Target, a calponin-homology (CH) domain-containing protein from Amniota: QGGARWLIPLVTWVKTFGQFGSGSQDNLTMYMDLGDCIFLNQIMLQIDPRPTNQRINKHVNNDVNLCIQNLTILVRNIKTYYQEVLQQLIVMNLPNVLMIVREPLSGKSMEEIRKVLLLVMGCAV

Starting design, a 77-residue minibinder: ESAEAERRRRLRISERMGKKAQKQMLIFLLQMAIDLAEEVIEMIKKGKSLKEIQEKANEKEAVLNIAKRLLKIIEAQ

Folding the sequences together gives this model.
């Protein structure tokens, strides 16, 4: 659908930072592999290496609560970076963490992860 | 860490994309902004609430802000 179309170029950009998850080239698998936010948080550490940004759950093992924690940390770090470093307001609604983790294949979840990817890109440019 | 060091780090990260990939990403972001603008127009025609319309327009603005910064990076090279 429309949401999935927008994910492909953003995921391609993410792949330039290295290999993550299973290393699959299947787009759905790559999307699912980003959902634990381990790799996305590693990208944010390159952008913003402050010590508080380094505390994530590195071994999620399909635990929904650990995924929620990682994604919450990511969104918080993005917001803090915009506020304190870029001194810019995030003009769109912040990503809905629960939608991403609990309904990962829904069109609404794909829209929310698109927002995460756009915000990470916005921190890098 | 100084503001200059952070700017240099951001530049190194953005340079991971080659120049061709940067232009392709800019085109993608502009296409997304156009699609979001069309969505806003359709929402107005359907009589959607002001809140829903504003939220979609804010998404478009956020995409354009990223595109503008990427364009500046491309132009500086």
């Amino acid at each position: 659908q429309g949401g999935a179309r927008w994910l492909i170029p953003l995921v391609t950009w993410v792949k330039t930072f290295g290999q993550f998850g299973s290393g699959s080239q299947d787009n759905l698998t790559m999307y699912m592999d980003l959902g634990d936010c381990i790799f996305l948080n590693q990208i944010m550490l390159q952008i913003d290496p402050r010590p508080t940004n380094q505390r994530i759950n590195k071994h999620v093992n399909n635990d929904v609560n650990l995924c929620i924690q990682n994604l919450t940390i990511l969104v918080r770090n993005i917001k803090t970076y915009y506020q304190e470093v870029l001194q810019q307001l995030i003009v769109m609604n912040l990503p809905n963490v629960l939608m991403i983790v609990r309904e990962p294949l829904s069109g609404k979840s794909m829209e929310e992860i698109r927002k995460v990817l756009l915000l990470v890109m916005g921190c890098a440019v | 860490e100084s503001a200059e060091a952070e700017r240099r780090r951001r530049l190194r990260i953005s340079e991971r994309m080659g120049k061709k990939a940067q232009k392709q990403m800019l085109i993608f972001l502009l296409q997304m902004a156009i699609d979001l603008a069309e969505e806003v127009i359709e929402m107005i025609k359907k009589g959607k609430s002001l809140k829903e319309i504003q939220e979609k327009a804010n998404e478009k603005e956020a995409v354009l802000n990223i595109a503008k910064r990427l364009l500046k990076i491309i132009e500086a090279q």

The site was largely helical and hydrophobic. The binder's first helix touched target Trp13 and Phe17. Its second lay against target Trp6, Pro9, Leu10, Leu118 and Met121, and its third ran past target Val91, Met92, Gly122 and Val125. Binder Asp35 and Glu59 formed salt bridges with target Arg5 and Arg114, respectively. Nothing here was measured: the structures and all effects on binding came from a model.

The first mutant, Leu36Phe, scored level with the starting design. In helix 2, the leucine had only grazed target Arg114, whereas the larger ring rested against it. The added contact brought no predicted benefit, so the leucine stayed.

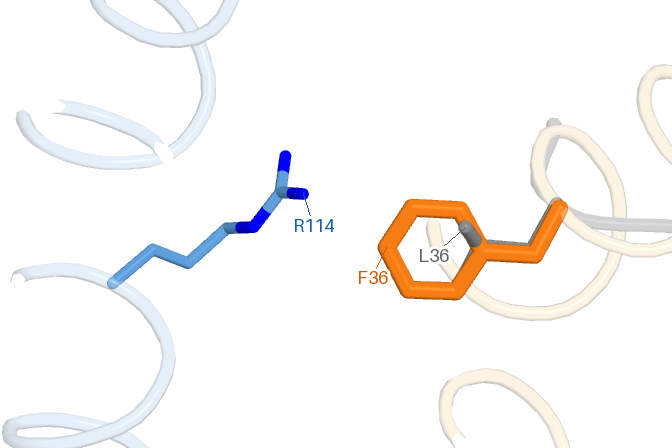
Leu36Phe beside target Arg114, with the old side chain in gray, the new one in orange and the target's residues in blue. Each close-up shows one of several predicted models, with close polar atoms joined by dashes; only those that persist from model to model count as bonds in the text.

Arg16Leu, in helix 1, was predicted to be harmless. Both side chains lay against target Phe17, suggesting that this contact needed a stretch of hydrocarbon more than a charge. With no improvement, it was set aside.

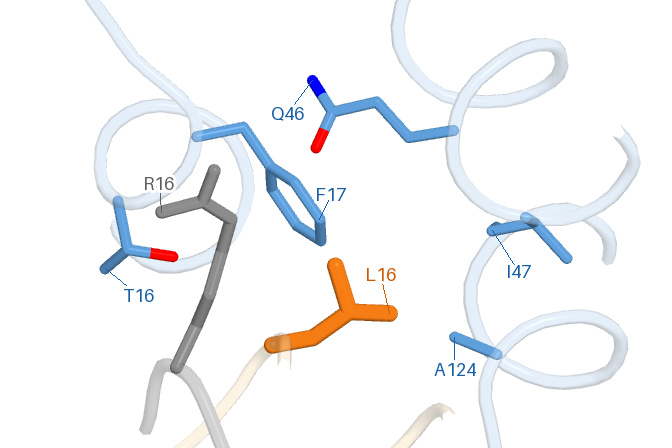
Arg16Leu with target Thr16, Phe17, Gln46, Ile47 and Ala124.

With Ala21Gly, the design was predicted to bind better, and this mutant became the current lead. Neither residue at this helix 2 position made lasting contact with the target, so contacts did not explain the gain. Glycine's flexibility may have helped the helices settle.

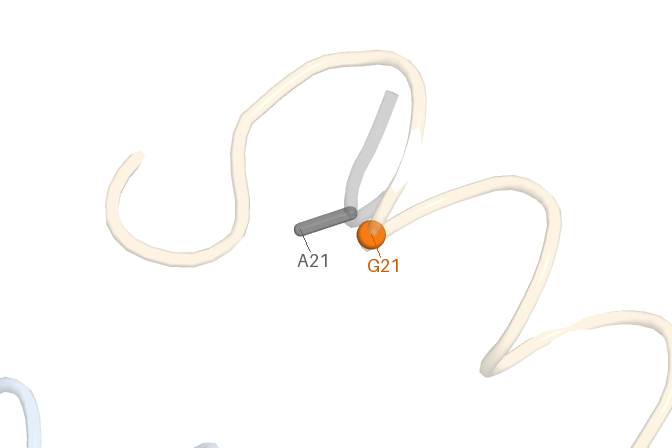
Ala21Gly, with no target residue near enough to draw.

Leu29Phe scored below the current lead and was dropped. The helix 2 leucine had just brushed target Leu118, while phenylalanine pressed against both Leu118 and Met121. More hydrophobic contact is not always better: the rigid ring may have been too bulky for the space.

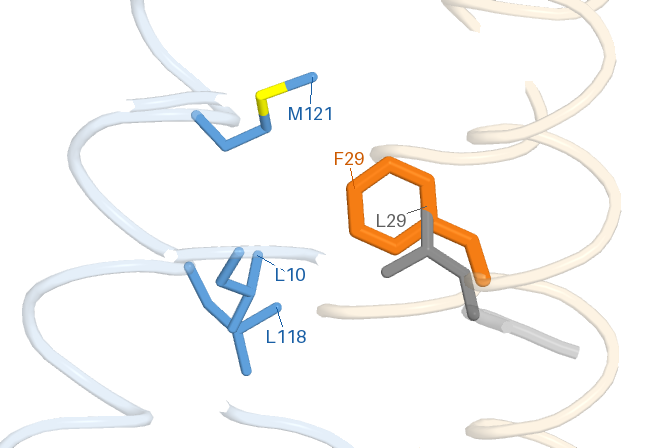
Leu29Phe with target Leu10, Leu118 and Met121.

Together, Phe28Met and Glu59Gln left predicted binding about the same. In helix 2, Phe28 had covered target Trp6, Pro9 and Leu10, of which methionine kept only Pro9. In helix 3, glutamine gave up the salt bridge to target Arg114 but hydrogen-bonded to Glu111 and touched Met92. Gains and losses may have cancelled, and neither mutation was kept.

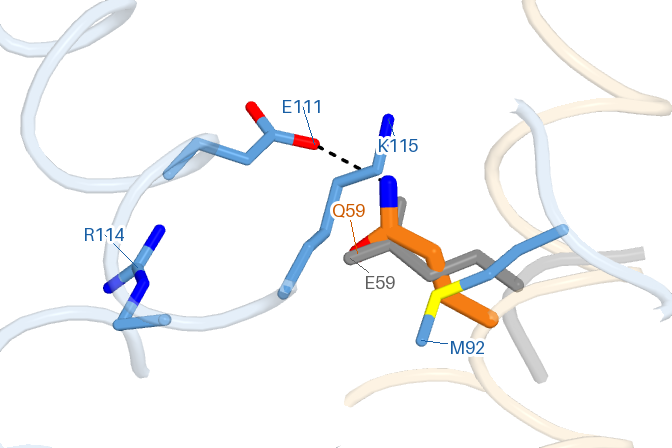
Glu59Gln with target Met92, Glu111, Arg114 and Lys115.

The pair Gln31Asp and Glu61Met was predicted to be harmless but no improvement. The shorter aspartate in helix 2 lost a faint contact with target Arg5 and formed no salt bridge in its place. In helix 3, methionine made less contact with target Val91 than glutamate had, despite being more hydrophobic.

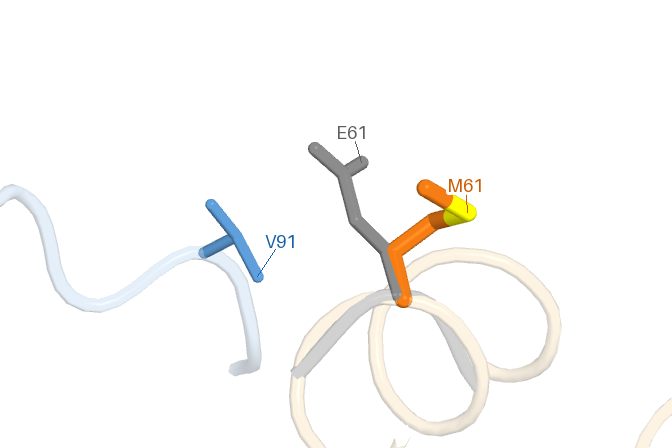
Glu61Met beside target Val91.

Arg9Leu with Ile66Leu was predicted to bind worse. In helix 1, Arg9 had hydrogen-bonded to the backbone of target Ile47 and lain against Pro49; leucine did neither. In helix 3, the differently branched side chain at 66 moved from target Leu118 and Gly122 to Met121 and Val125. Binder Arg69 also lost its hydrogen bond to target Gln88. Either mutation could have been responsible.

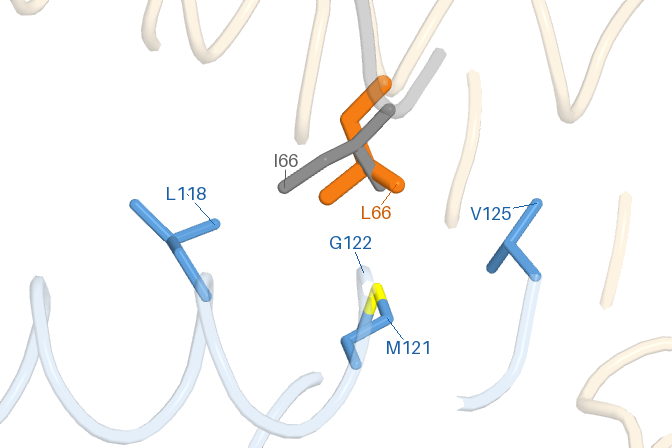
Ile66Leu with target Leu118, Met121, Gly122 and Val125.

A mutant carrying Arg10Leu and Phe28Leu scored below the current lead. Leucine in helix 1 could not replace the hydrogen bond from Arg10 to the backbone of target Val125. Leucine at 28 retained target Trp6 and Pro9 but no longer reached Leu10. Since the earlier mutant with Met28 had held level, the loss of the arginine was a plausible cause, though it was not isolated.

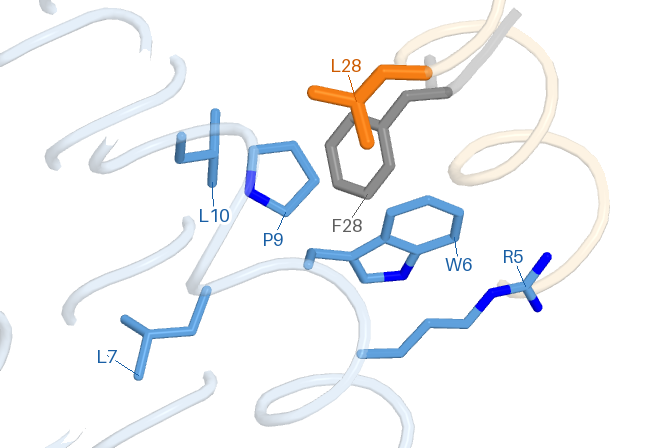
Phe28Leu with target Trp6, Pro9 and Leu10.

Glu55Ala made no real difference to predicted binding and was not adopted. It removed a hydrogen bond from helix 3 to target Asn93, leaving only a glancing contact. Such bonds can be worth little when water can satisfy both partners.

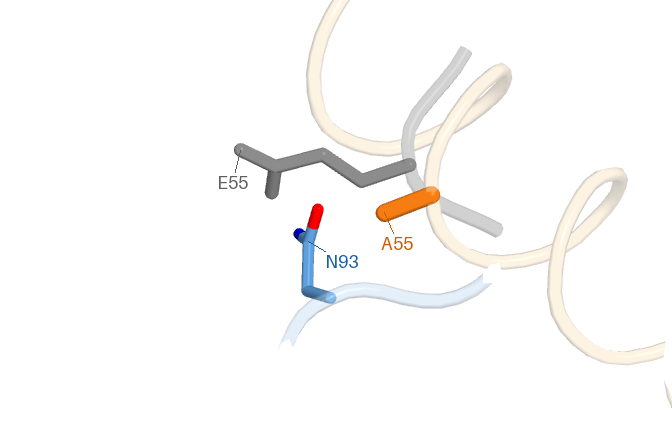
Glu55Ala beside target Asn93.

Ile73Leu, late in helix 3, also scored alongside the current lead. Both isomers rested on target Val125, so this contact seemed indifferent to where the side chain branched. Isoleucine remained.

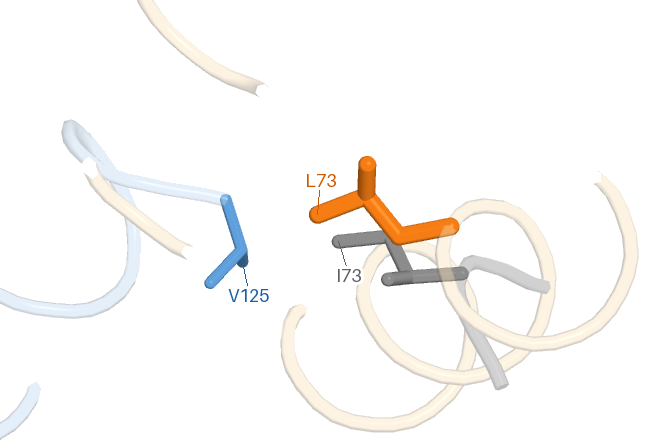
Ile73Leu beside target Val125.

Combining Leu36Ser with Ile66Leu was predicted to be harmful. Serine lost the light touch on target Arg114, and Leu66 contacted target Met121 and Gly122 but not Leu118. Both mutants containing Leu66 had lost that Leu118 contact and fared worse, suggesting that isoleucine's shape mattered, although the substitution was never tested alone.

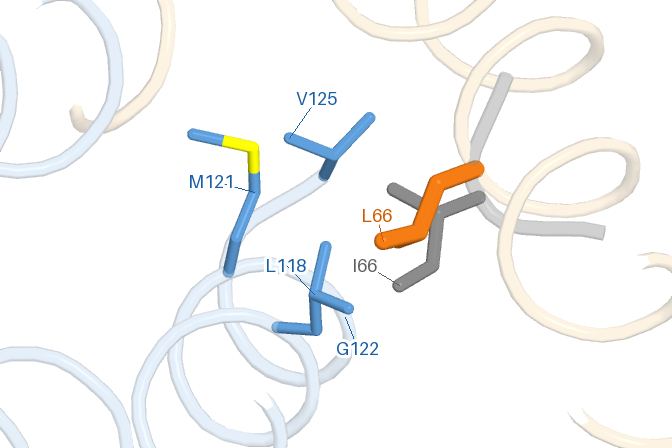
Ile66Leu with target Leu118, Met121, Gly122 and Val125.

For Lys56Arg, in helix 3, predicted binding was essentially unchanged. Either side chain formed a salt bridge with target Glu111 while sitting near the like charge of Arg114. The swap preserved both attraction and repulsion, and lysine stayed.

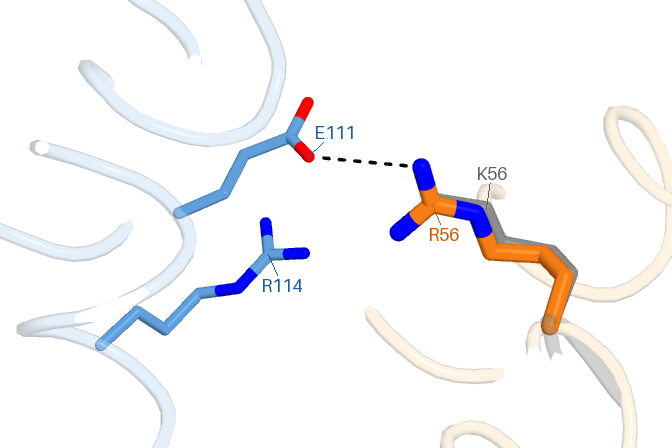
Lys56Arg with target Glu111 and Arg114.

Ile53Val was predicted to be harmless and was not carried forward. Neither residue at this helix 3 position engaged the target, and the binder apparently tolerated the smaller side chain.

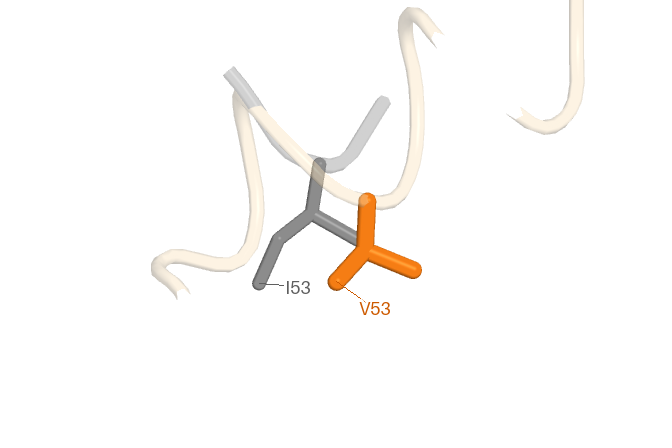
Ile53Val, with no target residue near enough to draw.

Leu29Lys and Asp35Gln, both in helix 2, together scored far below the current lead. The model could not place this mutant reliably, so its contacts could not be read. Lysine put a charge where leucine had bordered hydrophobic target Leu118, and glutamine removed the charge that had paired with target Arg5. Either or both could have unsettled the complex.

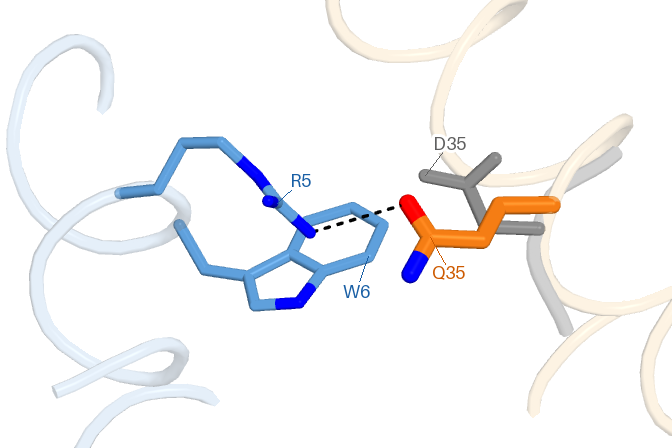
Asp35Gln with target Arg5 and Trp6.

The mutant with Ser14Gln and Ala62Asp was predicted to bind far better and became the current lead. In helix 1, glutamine only skimmed target Ala124 and Val125, as serine had. In helix 3, Ala62 had simply rested on target Met92, whereas aspartate lay against Val91 and Met92 and hydrogen-bonded to the backbone of both. A short carboxylate is well suited to accepting bonds from a loop's exposed backbone NH groups.

The binder also shifted on the target. Its Arg10 gained a hydrogen bond to target Tyr81, Ile13 met target Gln46, and Arg16 bonded to the backbone of target Phe17, while Asn58 lost its bond to the backbone of target Val91. The contacts pointed to Asp62 as the likelier cause of the gain, but no mutant separated the two mutations.

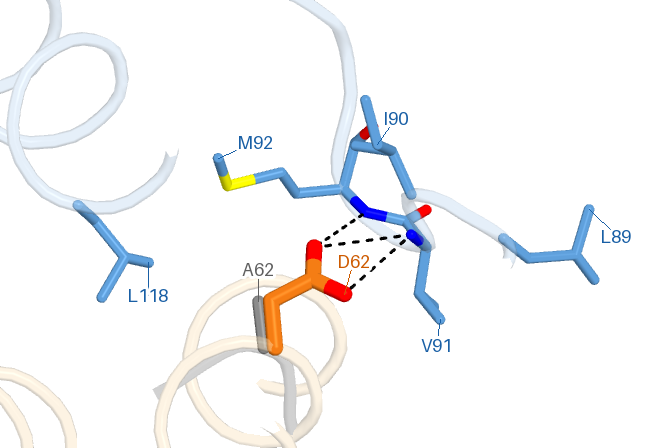
Ala62Asp with target Leu89, Ile90, Val91, Met92 and Leu118.

Made on this new lead, Lys19Leu with Met32Glu was predicted to bind worse. Both lay in helix 2, where position 19 stayed clear of the target. Met32 had nestled against target Arg114 and Leu118; glutamate formed a salt bridge with Arg114 but gave up Leu118. The binder shifted, and its Arg10 lost hydrogen bonds to target Tyr81 and the Cys123 backbone. The salt bridge may have been a poor trade for hydrophobic packing, though Leu19 could have contributed.

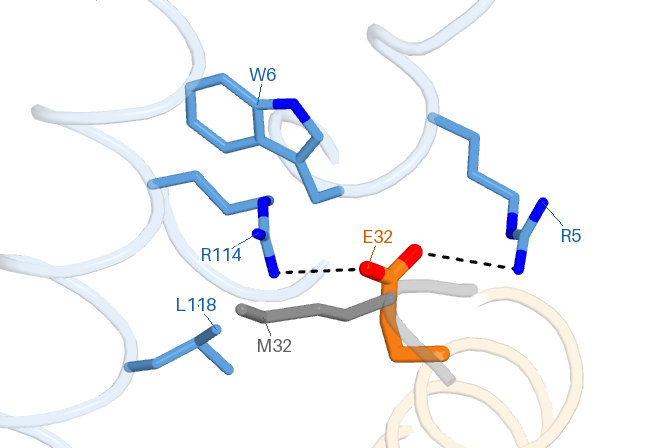
Met32Glu with target Arg5, Trp6, Arg114 and Leu118.

Lys68Glu, in helix 3, scored below the current lead. Neither residue held a contact with the target, so there was no direct explanation. Elsewhere, binder Arg16 lost its bond to the backbone of target Phe17 and Gln24 left target Pro9 and Thr12, while Arg9 gained a bond to the backbone of target Gln46. The charge reversal may have acted indirectly.

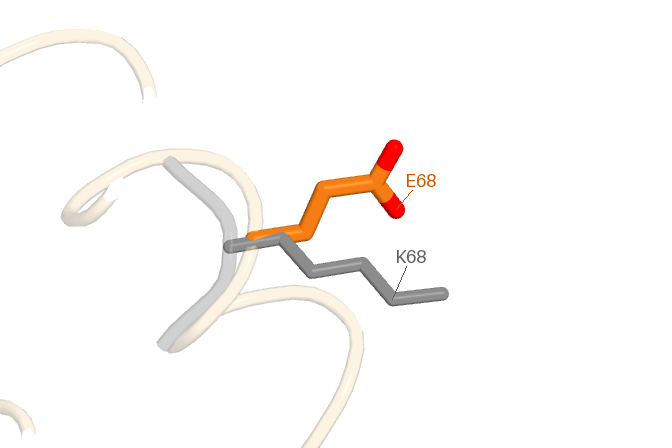
Lys68Glu, with no target residue near enough to draw.

The best design overall carried Ser14Gln, Ala21Gly and Ala62Asp. It was predicted to bind far better than the starting design, and its interface was modelled with confidence.

Final design: ESAEAERRRRLRIQERMGKKGQKQMLIFLLQMAIDLAEEVIEMIKKGKSLKEIQEKANEKEDVLNIAKRLLKIIEAQ

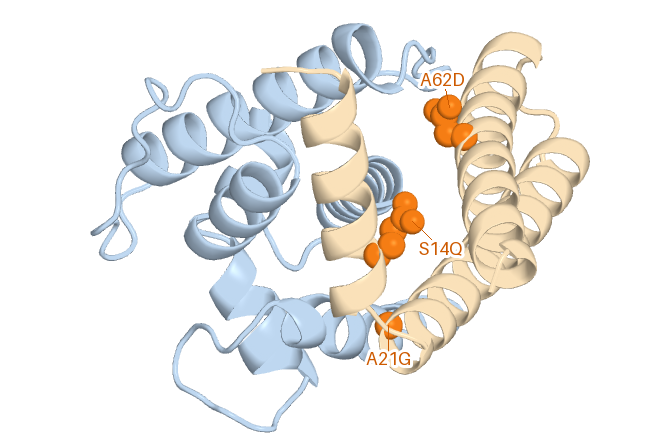
The final complex, with the target in pale blue, the binder in pale orange and the side chains that differ from the start as orange spheres.

For this target, the predictions favored a hydrophobic center with well-placed polar contacts around it. Binder Met25, Phe28, Met32 and Ile66 covered the surface formed by target Trp6, Pro9, Leu10, Trp13, Leu118 and Met121, while Leu70 and either isoleucine or leucine at 73 met target Val125. Around these, the favored design had a short acidic side chain at 62 for the backbone of target Val91 and Met92, an aspartate at 35 for target Arg5 and Arg114, and arginines at 10 and 69 to donate hydrogen bonds near the target's C-terminus. It also kept glycine at 21, away from the interface.

The predictions argued against an aromatic ring at binder position 29 and a glutamate at 68. Less certainly, because these came in pairs, they discouraged charges at 29 and 32, leucine at 66, and the loss of Arg9, Arg10 or Asp35. Single substitutions at 16, 36, 53, 55, 56 and 73 changed little, and an extra contact or salt bridge did not by itself mean better predicted binding.